# Substitutions in a nanobody against Peptidase M52

The target is Peptidase M52 from Actinomycetes.

Target sequence: MTAAGPAAGSGGCRIVVIGVGNQFRRDDGAGPEVVARLSGRLPPGVGLLVSDGEPAALIEAWTGADVAMVVDIMLGDGSGAGRLHRIVPGQSGWPQERPVSSHGLGLAQAIGLATALGRMPGRLIVHAVEAADVGHGHQLTPVVAAAIGALAAAVERDVAAALAAGGPIR

Starting nanobody, numbered sequentially along the chain: QVQLVQSGGGLVQAGGSLRLSCAASVRLSSIYLIGWYRQAPGKQRELVADISSIGRTNYADSGKGRFTISRDNAKNTVYLQMNRLKPEDTAVYYCHAFTNSQRGTQAWGQGTQVTVSS

A model of the two together, with the target as the first chain:
């Protein structure tokens, strides 16, 4: 386990993007699919990986990051599959949002555990898409598939913003 | 460490076809995502097409309907069939693999020039 944390007051910005999900469970493949879309497109040095959402693995992945971005699904409140959400834990509204829950309850557990251990990244941003179907299968539903481009773009915008705020962009 | 060896490419007249190949040093089923990016002079590298370990394909709009990505698992090789080529398809084409998604490991091929003359 790496013990390195973000350097206080540094001009550098360590960014990691973590797609959470299971590609064999229909829309639960959305996070992994966004990571696939971003592979080869993100600036050098930005971490990019896929996780099944196990809390210890998530904490390991984001420890030491100045900014960590988790891409995941959530179950909707009945308002519509394919809707995108951007959530910053610790701001007003988290976890106050009713009952849209991440499919991976491990994310909520990881946040709670990392907070208790002092292992949170400098900032955690959750980019989520409401799922339509998480049954067996490897294909996204049409509505979630149609949302992947916009979800990936939202992640890219946050990566660019974090790099701009943390140091020079080439 | 995964190595990607590209072949194919070259000079072709507008309206023509080319097939690019990318051979991987490991079985394709163990590679999370493999595909093609391209970079034209003065432009940023952009996705062309990719294919996942389970066979899901994705195409950029610029080549949709003209380009087809496929794989031959027995040869550990991915192909990009490019039809009805246009001068704006001129670029260096790079094979790219996201090989170990839990560790974030990626690999790039050496690049192949494709030039489409009018």
């Amino acid at each position: 386990m790496t013990a390195a944390g973000p350097a206080a007051g540094s001009g550098g910005c360590r960014i990691v993007v973590i797609g959470v999900g299971n590609q064999f469970r229909r829309d639960d493949g959305a996070g992994p699919e966004v990571v696939a879309r971003l592979s080869g497109r993100l600036p050098p040095g930005v971490g990019l990986l896929v996780s099944d959402g196990e809390p210890a693995a998530l904490i390991e992945a984001w420890t030491g990051a100045d900014v960590a971005m988790v891409v995941d699904i959530m179950l909707g409140d009945g308002s519509g599959a394919g809707r995108l959400h951007r959530i910053v834990p610790g701001q007003s509204g988290w976890p106050q949002e009713r009952p849209v829950s991440s499919h991976g309850l491990g994310l909520a557990q990881a946040i709670g555990l990392a907070t208790a251990l002092g292992r949170m990244p400098g900032r955690l941003i959750v980019h989520a898409v409401e799922a339509a179907d998480v049954g067996h299968g490897h294909q996204l539903t049409p509505v979630v598939a149609a949302a992947i481009g916009a979800l990936a773009a939202a992640v890219e915008r946050d990566v660019a913003a974090a790099l701009a705020a943390g140091g020079p962009i080439r | 460490q995964v190595q990607l060896v590209q072949s194919g490419g070259g000079l072709v007249q507008a309206g023509g076809s080319l097939r690019l190949s990318c051979a991987a040093s490991v079985r394709l089923s163990s590679i999370y995502l493999i595909g093609w990016y391209r970079q034209a002079p003065g432009k940023q590298r952009e996705l062309v097409a990719d294919i996942s370990s389970i066979g899901r394909t994705n195409y950029a709009d610029s080549g949709k309907g003209r380009f087809t990505i496929s794989r031959d698992n027995a040869k550990n090789t991915v192909y990009l069939q490019m039809n009805r080529l246009k001068p704006e398809d001129t670029a260096v084409y790079y094979c790219h693999a996201f090989t170990n998604s839990q560790r974030g490991t990626q690999a790039w091929g050496q690049g192949t020039q494709v030039t489409v003359s009018s």

Every structure and binding effect described here is predicted by computation, not measured.

## CDR1 and CDR3 at the target's helix and strand

The first variant changes binder Tyr32 to Ile in CDR1 and Ser101 to Leu in CDR3, and predicted affinity falls sharply. Both original residues rest against Val50 on a target strand, with Ser101 also forming a backbone-to-backbone hydrogen bond to it. The variant cannot be placed reliably on the target. Disturbed packing around Val50 is a plausible cause, though neither substitution can be blamed alone.

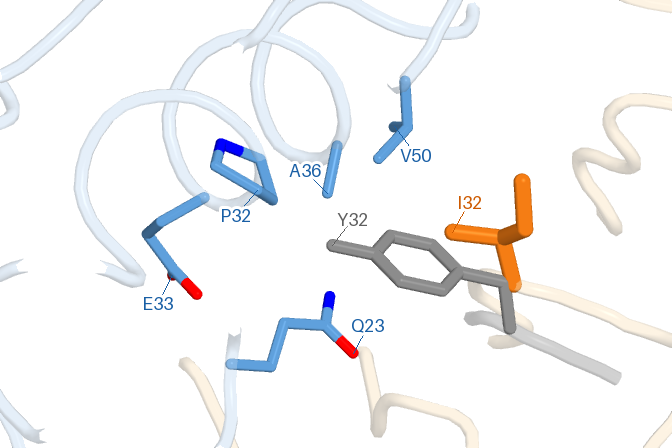
Binder Tyr32 to Ile, with the old side chain in gray, the new one in orange, and target residues including Gln23, Ala36 and Val50 in blue. These views use one predicted model apiece and draw its polar contacts as dashes; the description keeps to bonds found in a majority of the models.

Changing Phe98 to Trp in CDR3 is predicted to be deleterious. The phenyl ring sits against target Val35 and Ser39 on a helix and Leu48 on the strand. With Trp, no dependable binding pose emerges, which suggests that the larger indole does not fit this space.

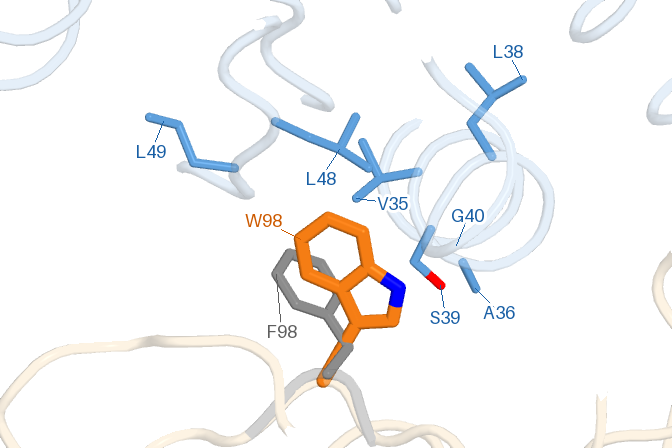
Binder Phe98 to Trp, overlaid on the parent's pose beside target Val35, Ser39 and Leu48.

A variant combining binder Tyr32 to Trp, His96 to Leu and Ser101 to Met underperforms badly in silico. In the parent, residues 32 and 101 meet target Val50, while His96 in CDR3 lies over target Ser39 and Gly40. The variant's placement is uncertain. Added bulk near the strand or loss of the flat imidazole against the helix could be responsible. The starting design remains the parent sequence.

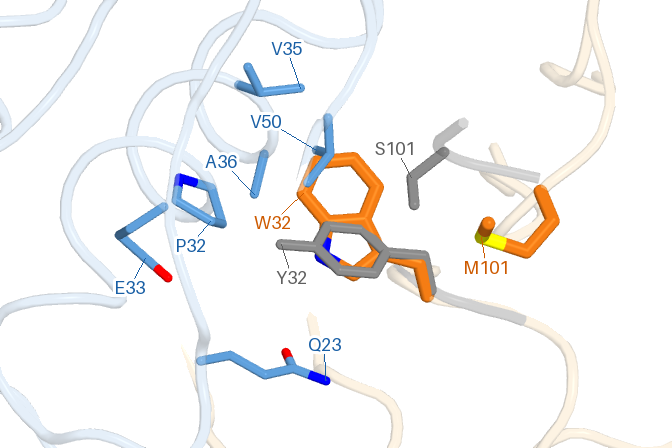
Binder Tyr32 to Trp and Ser101 to Met, overlaid on the parent's pose near target Gln23, Ala36 and Val50.

## The helix face from target Glu33 to Arg41

With Leu33 to Val in CDR1 and Arg56 to Leu in CDR2, predicted affinity rises. Binder Val33 keeps the nonpolar contact with target Ala36. Arg56 gives up a salt bridge to target Glu33 and a hydrogen bond to the backbone of target His138, and Leu56 makes no lasting contact in their place. The contacts therefore do not explain the gain, although removing a positive charge near target Arg37 may help. Both substitutions enter the parent sequence.

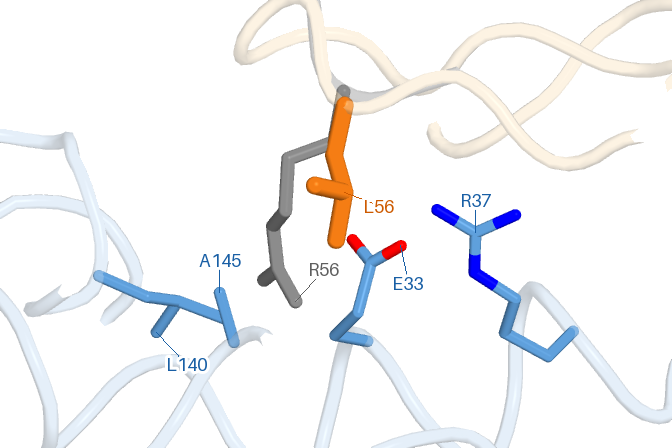
Binder Arg56 to Leu near target Glu33, Arg37, Leu140 and Ala145, with the earlier binder overlaid on the new pose.

The binder substitution Phe98 to Gly is far inferior by the score. It removes the ring that meets target Val35, Ser39 and Leu48, and the complex is no longer modelled with confidence. The likely cost is a hydrophobic patch left uncovered, perhaps along with a more flexible CDR3.

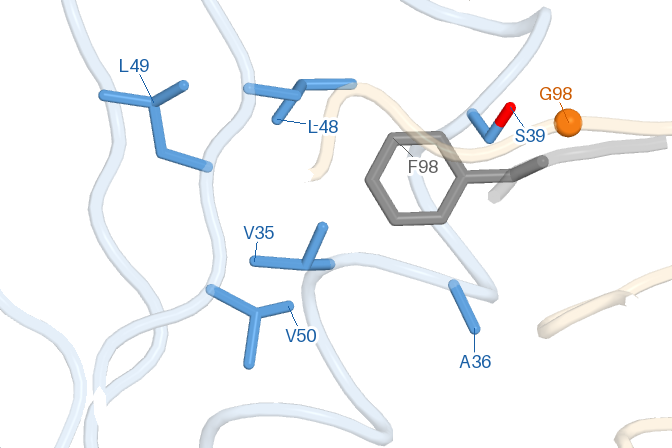
Binder Phe98 to Gly, with target residues including Val35, Ser39 and Leu48.

Pairing Phe98 to Val with Arg103 to His, both in CDR3, is predicted to be strongly deleterious. Arg103 only grazes target Met1 in the parent, so the change at the well-packed Phe98 is the likelier reason that no reliable pose is found. Valine is hydrophobic but probably too short to span target Val35 and Leu48. The parent sequence keeps Phe98.

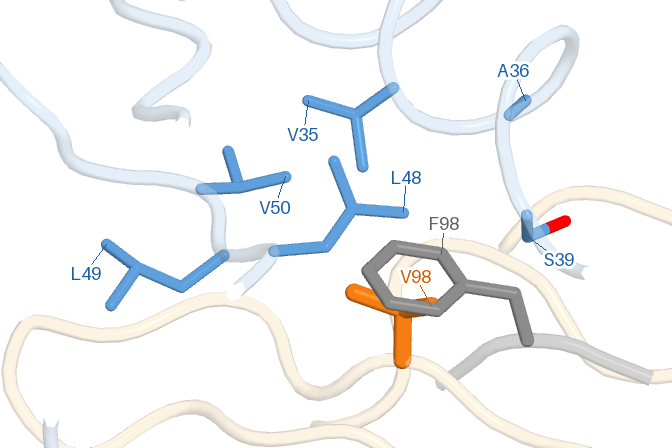
Binder Phe98 to Val, shown against target Val35, Ala36, Ser39 and Leu48.

The next variant carries Thr57 to Ile and Asn58 to Glu in CDR2, plus Arg103 to Gly, and it outperforms the parent in silico. Where Asn58 simply leans on target Arg37, Glu58 forms salt bridges with Arg37 and Arg41, matching the positive charge on this side of the helix. Ile57 brushes Arg37, whereas Thr57 has no persistent partner.

Binder Gly103 makes a backbone-to-backbone hydrogen bond with target Val50, while binder Asn100 loses its hydrogen bond and packing there. Binder Tyr32 and Phe98 also gain contact with target Ala36, and binder Ile54 with target Leu140. Charge pairing and the new backbone bond are both plausible contributors, and all three substitutions are carried forward.

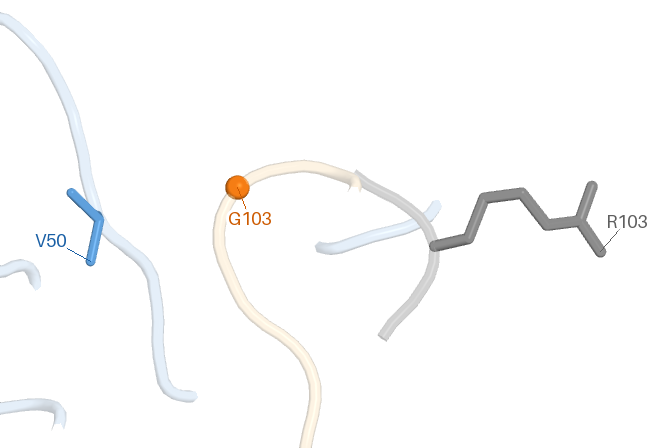
Binder Arg103 to Gly beside target Val50, with the earlier binder overlaid on the new pose.

## CDR2 and the contacts around target Gln23 and Val50

Predicted affinity falls with Ser52 to Gly in CDR2 and Gly103 to Gln in CDR3. The hydrogen bonds from Ser52 to target Glu33 and from Gly103 to target Val50 both disappear, and neither replacement engages the target consistently. Binder Asn100 regains its contacts with Val50, apparently without making up the difference.

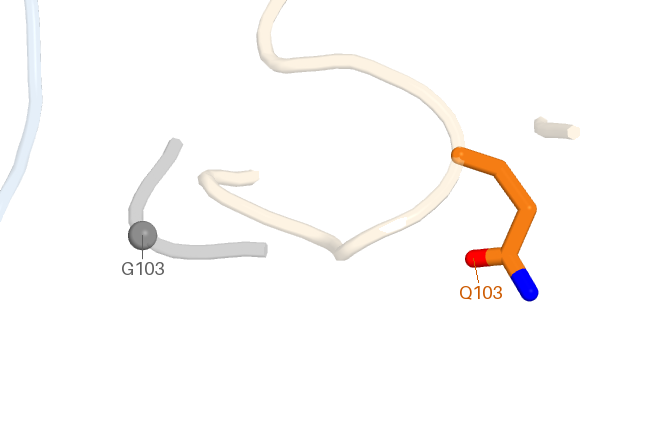
Binder Gly103 to Gln, with the earlier binder overlaid on the new pose and no target residue near enough to draw.

Together, Ser53 to Asn and Ile57 to Gln in CDR2 are predicted to be neutral. Asn53 turns a marginal contact with Gln23, on a target loop, into a hydrogen bond, and residue 57 still only skims target Arg37. The new bond may do little more than replace bonds to water. The parent sequence is unchanged.

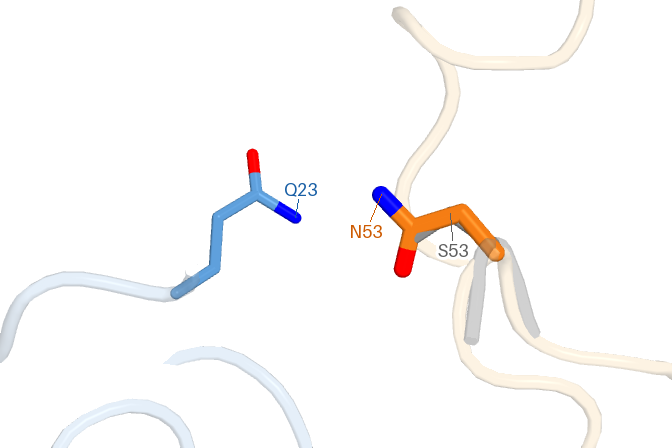
Binder Ser53 to Asn beside target Gln23.

Binder Tyr32 to Trp combined with Leu56 to Arg makes predicted affinity fall steeply. In the current parent, Tyr32 contacts target Gln23, Ala36 and Val50, while Leu56 now lies against target Glu33 and hydrogen-bonds through its backbone to Arg37. The variant has no trustworthy pose. Trp may crowd its site, and the restored arginine may be repelled by target Arg37, but these effects cannot be separated.

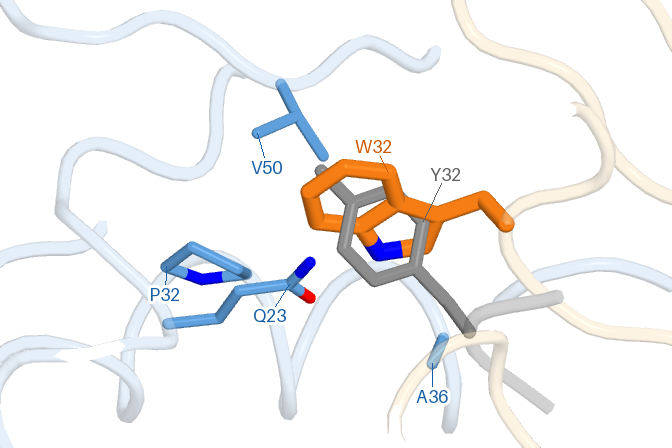
Binder Tyr32 to Trp among target Gln23, Pro32, Ala36 and Val50.

## CDR3 along the target backbone

Shortening binder Gln106 to Asn gives a variant that is superior by the score. Both amides rest on target Ser39 and hydrogen-bond to its backbone, and the only contact change is that binder Phe98 no longer meets target Val50. This leaves the gain unexplained, though a shorter side chain may lose less freedom in forming the same bond. Asn106 joins the parent sequence.

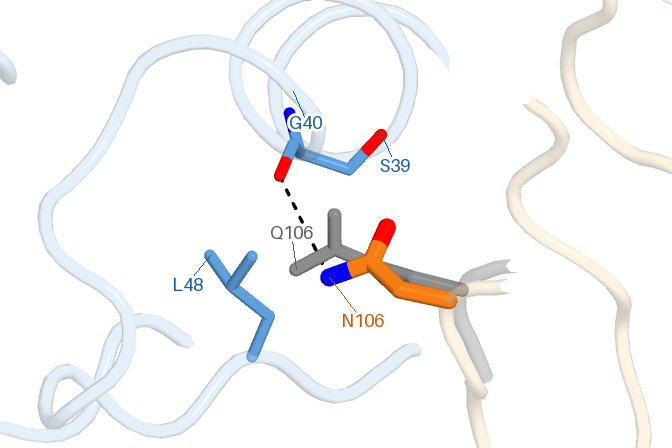
Binder Gln106 to Asn near target Ser39, Gly40 and Leu48.

Binder Gly103 to Ile underperforms in silico. The backbone hydrogen bond to target Val50 is lost, Ile103 instead touches target Ala4, and binder Tyr32 picks up target Pro32. Since Arg and Gln at position 103 also lack this bond, glycine probably permits a backbone shape or close approach that larger residues hinder.

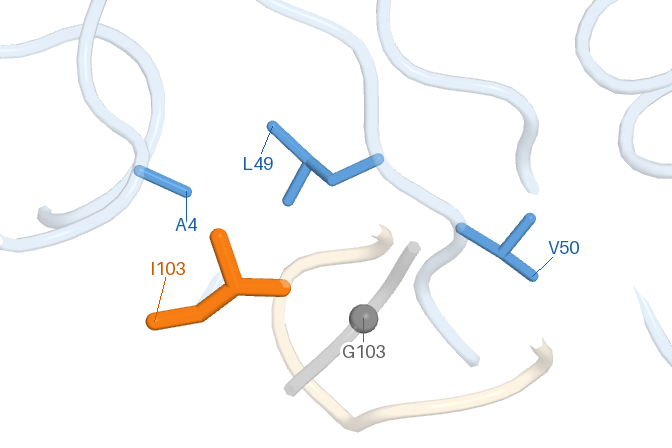
Binder Gly103 to Ile with target Ala4, Leu49 and Val50.

## CDR2 between the target's loops and helices

Changing binder Ser53 to Ile is predicted to be beneficial. Either residue makes only glancing contact with target Gln23, so the contacts offer no clear reason. The branched side chain might help to shape CDR2. Ile53 is carried forward.

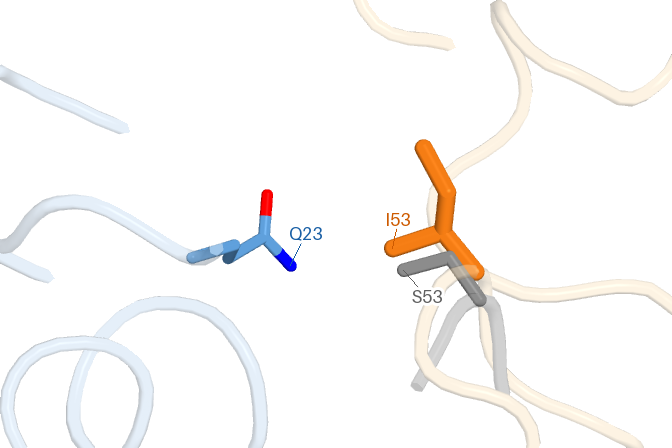
Binder Ser53 to Ile beside target Gln23.

A variant with binder Ile54 to Val and Gly103 to Pro is inferior by the score. Ile54 reaches target Glu33 and the loop residues His138 and Leu140, whereas the shorter Val reaches only His138. Pro103, which has a constrained backbone and no amide hydrogen, loses the bond to target Val50. Either loss could account for the result. New contacts from binder Tyr32, Ile53 and Asn100 to target Pro32, Gln23 and Val50, respectively, appear not to compensate.

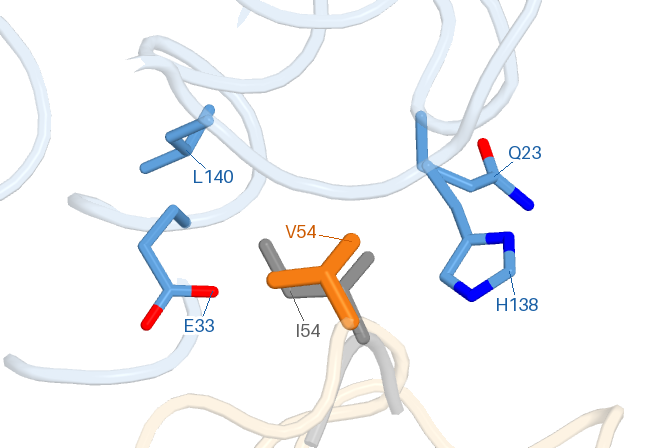
Binder Ile54 to Val among target Gln23, Glu33, His138 and Leu140.

With binder Val33 to Ile and Leu56 to Glu, predicted affinity rises. Ile33 keeps the contact with target Ala36 and extends to Arg37. Glu56 gives up the packing of Leu56 against target Glu33 and Arg37, and its backbone hydrogen bond to Arg37, retaining only faint contact with these residues and Ala145. The gain may come from fuller packing at position 33 or from longer-range attraction between Glu56 and the target's arginines. Both substitutions are kept.

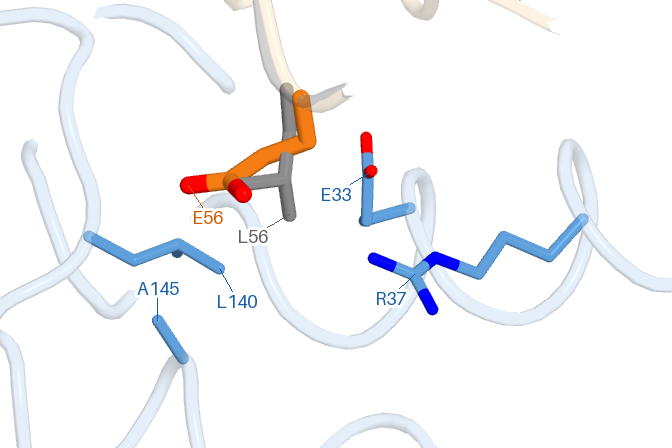
Binder Leu56 to Glu near target Glu33, Arg37, Leu140 and Ala145.

## The interface as a whole

The best design carries Leu33 to Ile, Ser53 to Ile, Arg56 to Glu, Thr57 to Ile, Asn58 to Glu, Arg103 to Gly and Gln106 to Asn. It is far superior to the starting nanobody by the score, and its interface is predicted with confidence.

Final sequence: QVQLVQSGGGLVQAGGSLRLSCAASVRLSSIYIIGWYRQAPGKQRELVADISIIGEIEYADSGKGRFTISRDNAKNTVYLQMNRLKPEDTAVYYCHAFTNSQGGTNAWGQGTQVTVSS

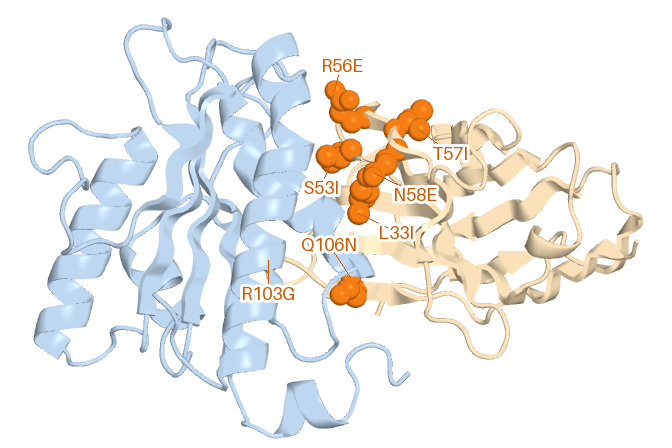
The final complex, with the target in pale blue, the binder in pale orange and side chains that differ from the start as orange spheres.

The predictions favor a binder that covers the target helix from Glu33 to Arg41 and the neighboring strand from Leu48 to Val50. Binder Phe98 spans the two and appears to be closely matched in size to its site. Binder Tyr32 covers target Val50, an aliphatic residue at position 33 meets target Ala36, and the rings of binder Tyr37, His96 and Trp108 gather around target Gly40. Binder Ile54 extends the packing to target His138 and Leu140. Framework residues Tyr37 and Trp108 are never varied, so their role rests on the modelled structure alone.

Among polar contacts, the favored designs place an acidic residue at binder position 58, opposite target Arg37 and Arg41. They also use Ser52 to hydrogen-bond with target Glu33, Gly103 to pair with the backbone of target Val50, and the short amide of Asn106 to reach the backbone of target Ser39. At the periphery they carry Ile at position 53 and Leu or Glu at 56. Single substitutions support Ile53, Phe98, Gly103 and Asn106, while the other preferences are inferred from combined changes.

The predictions argue against enlarging or shrinking binder Phe98 and against adding bulk at Gly103. With less certainty, they also disfavor replacing Tyr32, trimming Ser52 or Ile54, and placing arginine at position 56 beside the target's own arginines.